Substitutions in a minibinder against a clostridial phosphodiesterase

The target was a phosphodiesterase from Clostridia, possibly just one domain of it. The site consisted mainly of beta strands and neighboring loops, which a 90-residue minibinder approached with its first helix and first strand. All structures and binding effects described here were computed rather than measured.

Target sequence: MGNINRIAVVADIHANMHAFKMFIDYLNARPDIGTVLNLGDFLQLGPNPNEVFDIVMNDKRFINILGNNEIELFEDIDDEENNDRYKHKTWTKDTIGNDRINKLAQIPRSKCVEVWGKKFMLIHTVVEQYVDLDELKNCEYVFMGHTHQQTFGSYWKERKVMNPGSIGYNPNGIINFAIIEFDGDIMNFIFKTMKYNPQLLKKDLVENEVPGTKGIVRYLVDGD

Starting binder: MPDLRSIARLIQNLLNSGVISSEDAKELLIKLRELFSDPDDDDDGDDDAPPPPPNEEYSLTVTARRRRDEDGDDSKRVPVPVTISRRRRR

Computed backbone of the complex, before any changes:
């Protein structure tokens, strides 16, 4: 593709292949979108970490950074409590295996990307120690995730911030992401909302015996 | 109704960030209600399982212009047009 007019920005996929499949189908119907900026937290919470990992890491359209949930899989050393969060993290590590975990270490925590001659800082959470401040000065926007809320127009370090929302971790089957287009003069930030069937996610959580299923179902399926 | 929460939240965020005025936010919320108040109520067929999610997509577009001069506020000018659309996929 020598002429890319649009990019997608996604975050917080959270191992939800049912939501992510709807996004991938959308992407495949849009050959004008040649790049996906993945802002992290694509593992944990959901029941489908292998399937999500394999797409995110092998599809050449994806440029990835780490979220907190990925960092915890290879750097977290202090959670000895026998609670659902610890059990869920352990389940995820066992499910994806050491070879996949080792590949996560190669992904940066922040990245400055250039598209259309414009620079964008990708960072999952706005934390100074994860970003090169000299690179940030040259960026027009900061793209972040983490909060699962679509937002636009706040500032961090004098840069305007955009959050595409969450692909995989909203109540009531909601999928959120953003498409950005630029025509040489005007930039449009297009905040998308789509739906998936959360009963399919619930079925996978139960069948895979995912630790923490009760709380995850309460939030994602029951809308609490 | 819960399906509209992310768009309504985004409208509120745009207002709070100064991207749109309170008048713009009110107009967007009215348009949002109109788009989702379509009176196609043909769901009184079967009383078994709830219907599957519709094949709809919604979008809100924020348009930003490039910074012009160094006169201060022009570089922070928020986009003027914010639009909402609803489309069925395929």
């Amino acid at each position: 593709m020598g002429n890319i007019n649009r990019i997608a920005v996604v975050a917080d996929i959270h191992a939800n292949m049912h939501a992510f499949k709807m996004f991938i189908d959308y992407l495949n119907a849009r050959p004008d979108i040649g790049t996906v900026l993945n802002l992290g937290d694509f593992l944990q919470l959901g029941p489908n970490p292998n399937e999500v990992f394999d797409i995110v890491m092998n599809d050449k359209r994806f440029i990835n950074i780490l979220g907190n949930n990925e960092i915890e899989l290879f750097e977290d050393i202090d959670d000895e409590e026998n609670n659902d969060r610890y059990k869920h993290k352990t389940w995820t590590k066992d499910t994806i295996g050491n070879d996949r975990i080792n590949k996560l270490a190669q992904i940066p925590r922040s990245k400055c990307v250039e598209v259309w001659g414009k620079k964008f800082m990708l960072i999952h959470t706005v934390v100074e120690q994860y970003v090169d401040l000299d690179e940030l000065k040259n960026c027009e926007y900061v793209f972040m995730g983490h909060t699962h809320q679509q937002t636009f127009g706040s500032y961090w370090k004098e840069r305007k911030v955009m959050n595409p929302g969450s692909i995989g971790y909203n109540p009531n089957g909601i999928i959120n992401f953003a498409i950005i287009e630029f025509d040489g003069d005007i930039m449009n930030f297009i905040f998308k909302t789509m739906k998936y069937n959360p009963q399919l996610l619930k079925k996978d959580l139960v069948e895979n015996e995912v630790p923490g299923t009760k709380g995850i179902v309460r939030y994602l399926v029951d809308g609490d | 109704m819960p399906d509209l929460r992310s768009i309504a939240r985004l409208i509120q965020n745009l207002l709070n960030s100064g991207v749109i005025s309170s008048e713009d936010a009110k107009e967007l919320l009215i348009k949002l209600r109109e788009l989702f108040s379509d009176p196609d109520d043909d769901d009184d067929g079967d009383d078994d399982a709830p219907p599957p999610p519709p094949n709809e997509e919604y979008s809100l577009t924020v348009t930003a212009r490039r910074r012009r001069d160094e006169d201060g506020d022009d570089s922070k000018r928020v986009p003027v047009p914010v639009t909402i659309s609803r489309r069925r996929r395929r």

Binder residues Y58, L60, V62 and A64 made backbone hydrogen bonds with target T193, F191, F189 and M187, respectively, while the helix lay against target Q150 to G153. Throughout, residues numbered up to 90 are the binder's and higher numbers are the target's. Each trial was made on and compared with the current lead, initially the starting binder.

Trial 1, R9->N + Y58->S + T61->M + V62->Y, was predicted to bind far worse. V62 had rested against target F152 and F191, and T61 against N188 and I190, but the variant could not be placed reliably. Tyrosine may have been too bulky at 62, although any of the four substitutions could have contributed.

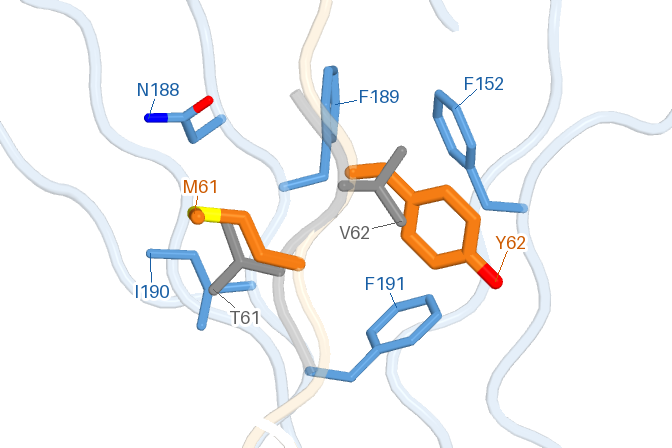
V62->Y and T61->M beside target F152 and N188 to F191, with old side chains gray, new ones orange and target residues blue. Throughout, dashed lines are the polar contacts of just the one model drawn; the text follows the consensus of the predictions, so the two can differ.

In trial 2, V19->A lowered predicted affinity. The valine, in the loop after the helix, had leaned on target F152, whereas alanine only grazed F152 and G153. Nearby helix hydrogen bonds rearranged, and L10 lost contact with target T151. A methyl group was probably too small to cover the aromatic ring.

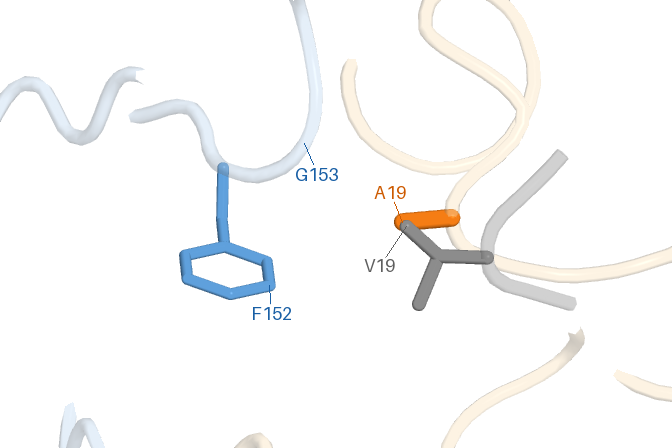
V19->A near target F152 and G153.

Trial 3 tested V19->L, which was also predicted to bind worse. Leucine kept the contact with target F152, and R65 gained one with target I186, so the contacts did not explain the decline. Valine's compact shape may simply have fitted better than either replacement.

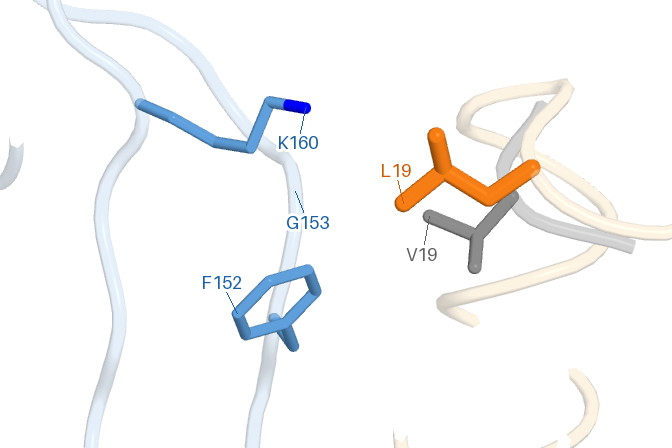
V19->L with target F152, G153 and K160.

V62->E, in trial 4, was expected to reduce affinity sharply, and no dependable binding arrangement emerged. Valine had offered a nonpolar surface to target F152 and F191. Burying a carboxylate there would likely cost it its surrounding water without supplying a compensating charge.

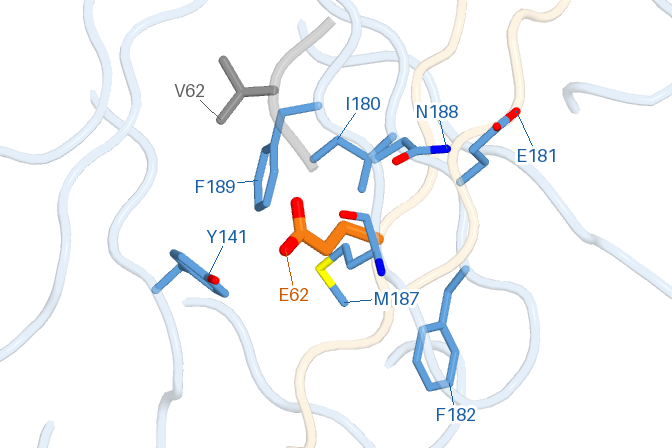
V62->E overlaid on the earlier design's pose, with target Y141, I180 to F182 and M187 to F189.

Trial 5, S17->R, was predicted to impair binding severely. This helix serine had touched target G153, and arginine reached both G153 and S154. The contacts gave no clear cause, though confining a long, charged side chain so near the target backbone may have been costly.

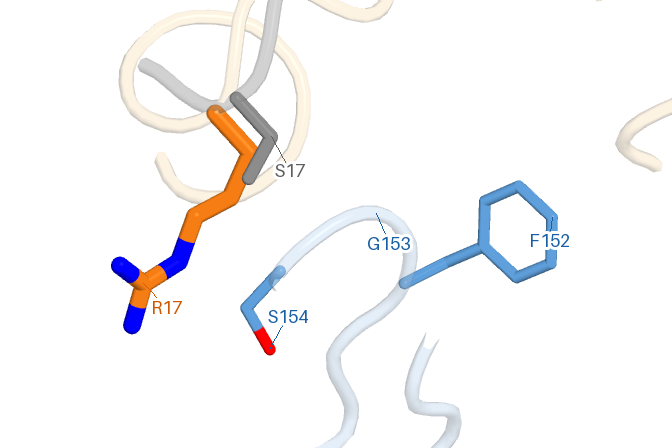
S17->R beside target F152, G153 and S154.

Trial 6 combined D3->W + R5->H + Y58->H + V62->M, and predicted affinity was much lower. Tryptophan kept the contact with target K195 and added I174, while H5 lost arginine's faint touch on target N172. H58 retained the backbone bond to target T193 but not the packing, and M62 preserved valine's contacts. No single substitution could be blamed.

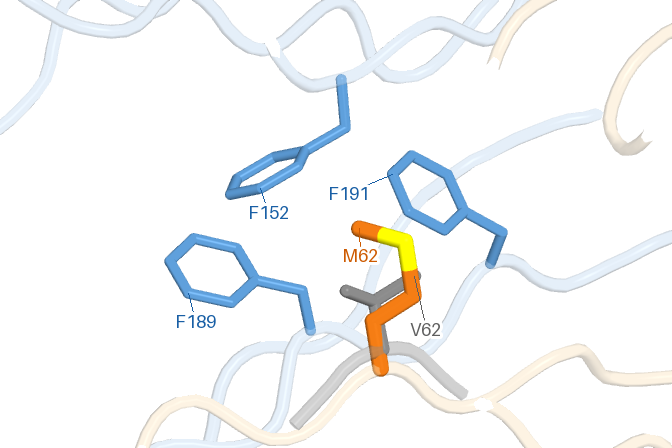
V62->M among target F152, F189 and F191.

With L10->S in trial 7, the design was predicted to bind far worse. Leucine had reached from the helix onto target Q150, T151 and F191. Serine replaced that packing with a hydrogen bond to Q150, and L14 lost contact with target F152. New hydrogen bonds, here and elsewhere, apparently could not make up for the missing hydrophobic surface.

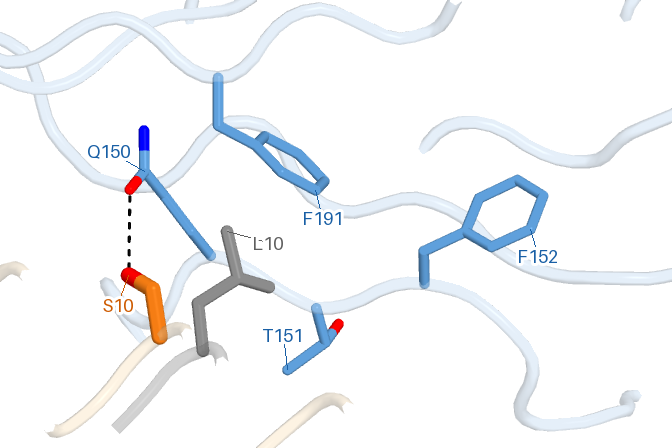
L10->S with target Q150, T151, F152 and F191.

Trial 8, D3->G, left predicted affinity about the same and was not kept. Aspartate, near the start of the helix, had lain against target K195. Glycine only brushed I174 and K195, while neighboring P2 settled against I174. The aspartate seemed dispensable, or its loss was offset by such adjustments.

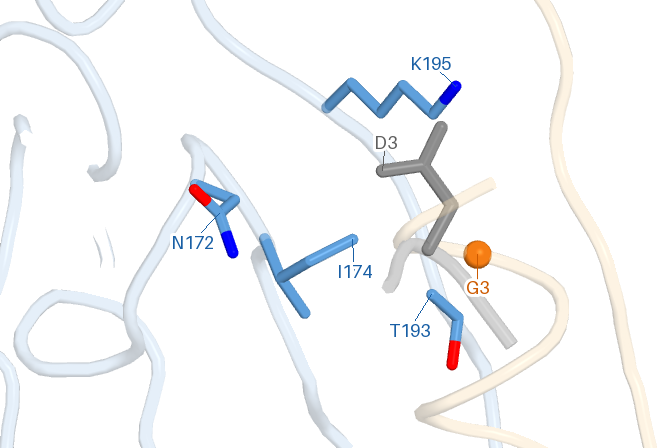
D3->G near target N172, I174, T193 and K195.

In trial 9, D3->E + S17->V + V62->S + A64->E was expected to reduce affinity greatly. The modelled complex was too uncertain to assign new contacts. Serine removed nonpolar surface facing target F152 and F191, and glutamate added a charge where the strand paired with target M187. Both were plausible causes, but neither was isolated.

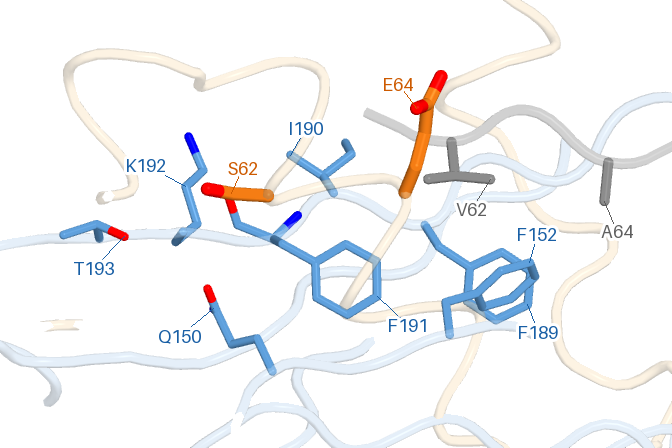
A64->E and V62->S overlaid on the earlier design's pose, with target Q150, F152 and F189 to T193.

Trial 10 introduced Y58->K and was predicted to impair binding. Lysine maintained the strand's backbone hydrogen bond with target T193 but lost tyrosine's packing against it. That loss may have mattered, as may lysine's weaker preference for a strand conformation.

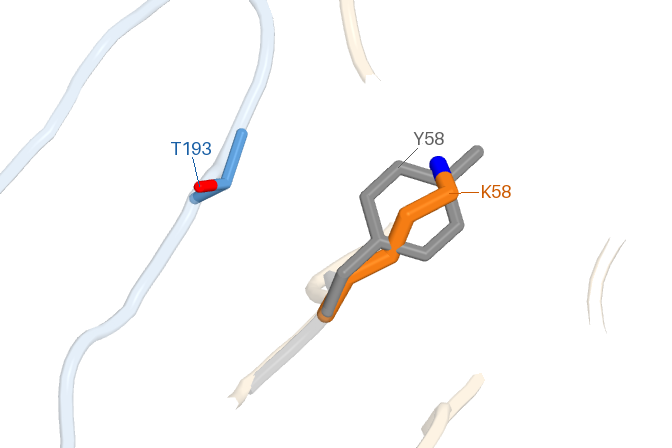
Y58->K next to target T193.

For trial 11, E57->M + Y58->D + V62->W + R66->Y, predicted affinity was far lower, and the binder had no reliable placement. Methionine could not reproduce E57's salt bridge with target K192, aspartate generally suits strands poorly, and tryptophan may have crowded target F152 and F191. Loop residue R66 had made no consistent contact. The individual effects could not be separated.

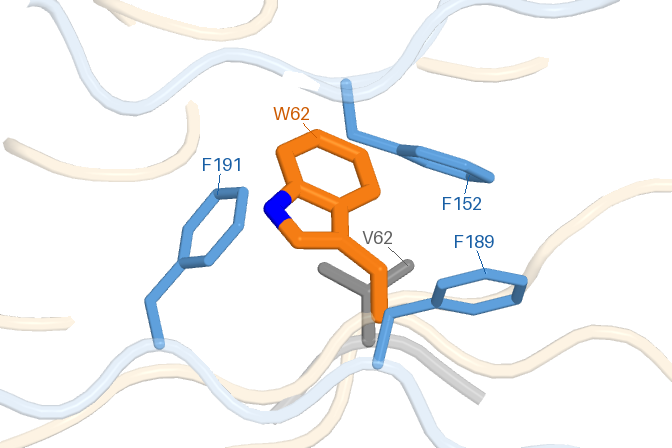
V62->W with target F152, F189 and F191.

Trial 12, T61->V, was predicted to improve binding and became the current lead. Like threonine, valine sat against target N188 and I190. Elsewhere, I7 gained packing with target T193 and L60 with F191, and S59 formed a hydrogen bond to K192. Exchanging a hydroxyl for a methyl preserved the strand-favoring branched shape and probably suited the nonpolar I190 better.

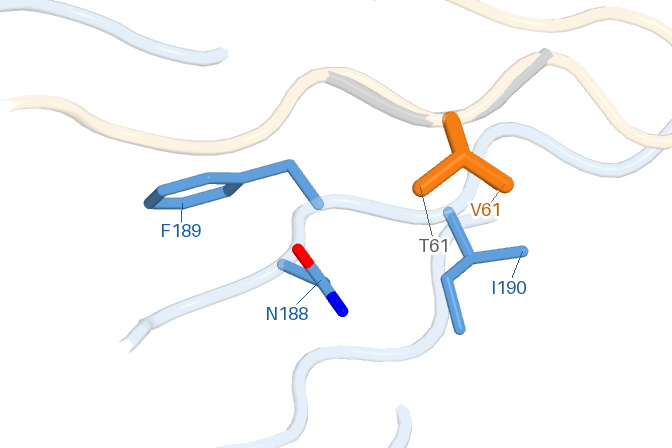
T61->V beside target N188, F189 and I190.

Trial 13 added L10->F + L14->R + E70->F + R90->K, which was predicted to bind far worse and gave no trustworthy complex. L10 had covered target Q150, T151 and F191, and L14 had met F152, whereas the two loop residues had no lasting contacts. Extra bulk and charge on the helix face were therefore the likelier causes, though unproven.

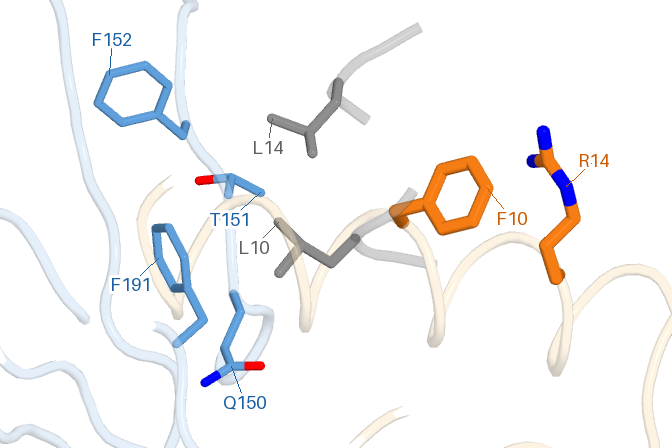
L10->F and L14->R overlaid on the earlier design's pose, with target Q150 to F152 and F191.

In trial 14, S59->T was expected to reduce affinity markedly. Threonine kept this strand position's hydrogen bond to target K192 and added packing against it. S6 gained a hydrogen bond to target N176, while I7 lost contact with T193. These modest shifts did not account for so large a drop.

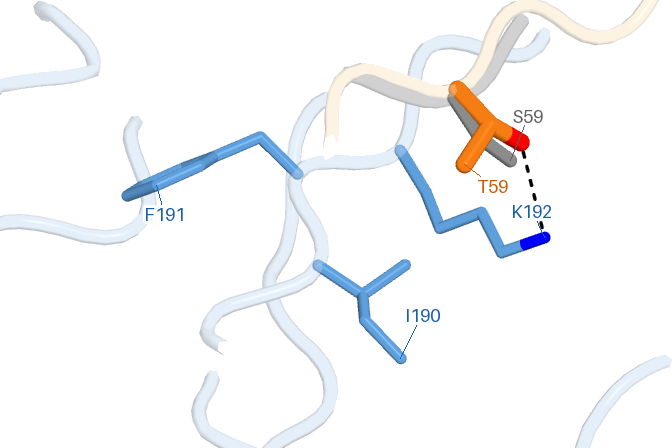
S59->T near target I190, F191 and K192.

Trial 15, S6->M + Y58->I + S59->T + A64->L, was predicted to bind better, and all four substitutions joined T61->V in the current lead. S6 had only skimmed target I174, N176 and T193, whereas methionine extended from the helix onto N170, P171 and I174. L64 kept alanine's backbone bond to target M187 and its contact with F189, and also reached Y141 and F152. I58 preserved the backbone bond to target T193, and T59 again added packing on K192. The larger nonpolar side chains at 6 and 64 plausibly filled unused space, but neither was tested alone. The penalty seen for S59->T by itself was apparently outweighed or absent in this setting.

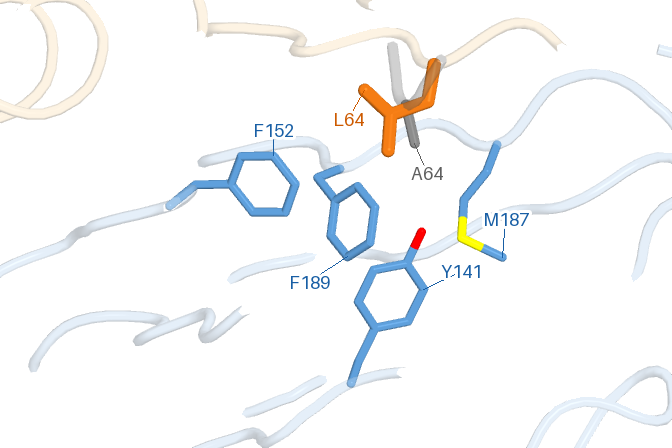
A64->L among target Y141, F152, M187 and F189.

Trial 16, M6->E + L14->I + R77->H + R89->K, gave much lower predicted affinity, with no reliably modelled complex. Glutamate put a charge where methionine had met target N170, P171 and I174, and isoleucine reshaped the side chain facing F152. In the loops, R89 had touched target M194, while R77 had no regular partner. The helix substitutions were reasonable suspects, but the cause remained unresolved.

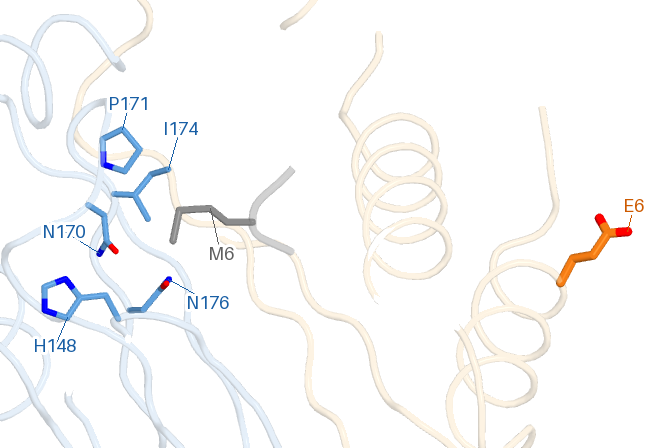
M6->E overlaid on the earlier design's pose, with target H148, N170, P171, I174 and N176.

The best design overall came from trial 15. It carried S6->M + Y58->I + S59->T + T61->V + A64->L and was predicted to bind far better than the start, with a confidently modelled interface.

Final binder: MPDLRMIARLIQNLLNSGVISSEDAKELLIKLRELFSDPDDDDDGDDDAPPPPPNEEITLVVTLRRRRDEDGDDSKRVPVPVTISRRRRR

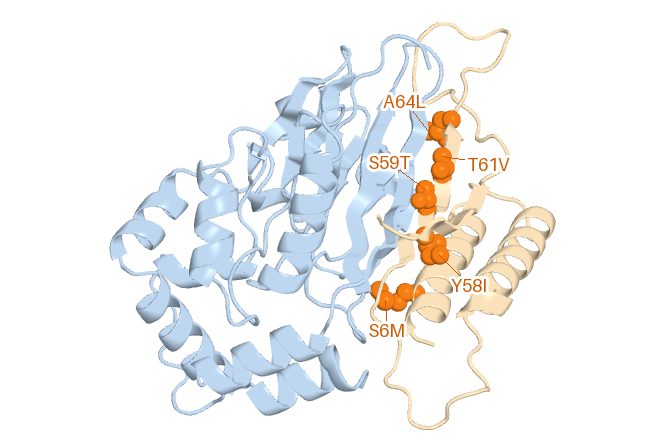
The final complex, with the target pale blue, the binder pale orange and side chains that differ from the start as orange spheres.

For this target, the predictions favored a binder strand paired along target M187 to T193, together with well-fitted nonpolar side chains around target F152 and F191. That meant leucine at binder positions 10 and 14 and valine at 19 and 62. Valine at 61, against target I190, was the only improvement traced to a single substitution. Methionine at 6 and leucine at 64 broadened the packing, but were supported only as part of a group with I58 and T59. The best design also retained a small serine at 17 and the salt bridge from E57 to target K192, while position 3 tolerated glycine in the starting design.

The predictions disfavored charge at 62, a small polar residue at 10, arginine at 17, lysine at 58, and either alanine or leucine at 19. Larger residues at 62 also fared poorly, though only tested in combinations. Added contacts alone did not ensure higher predicted affinity, which appeared to depend more on matching each side chain's size and polarity to its surroundings.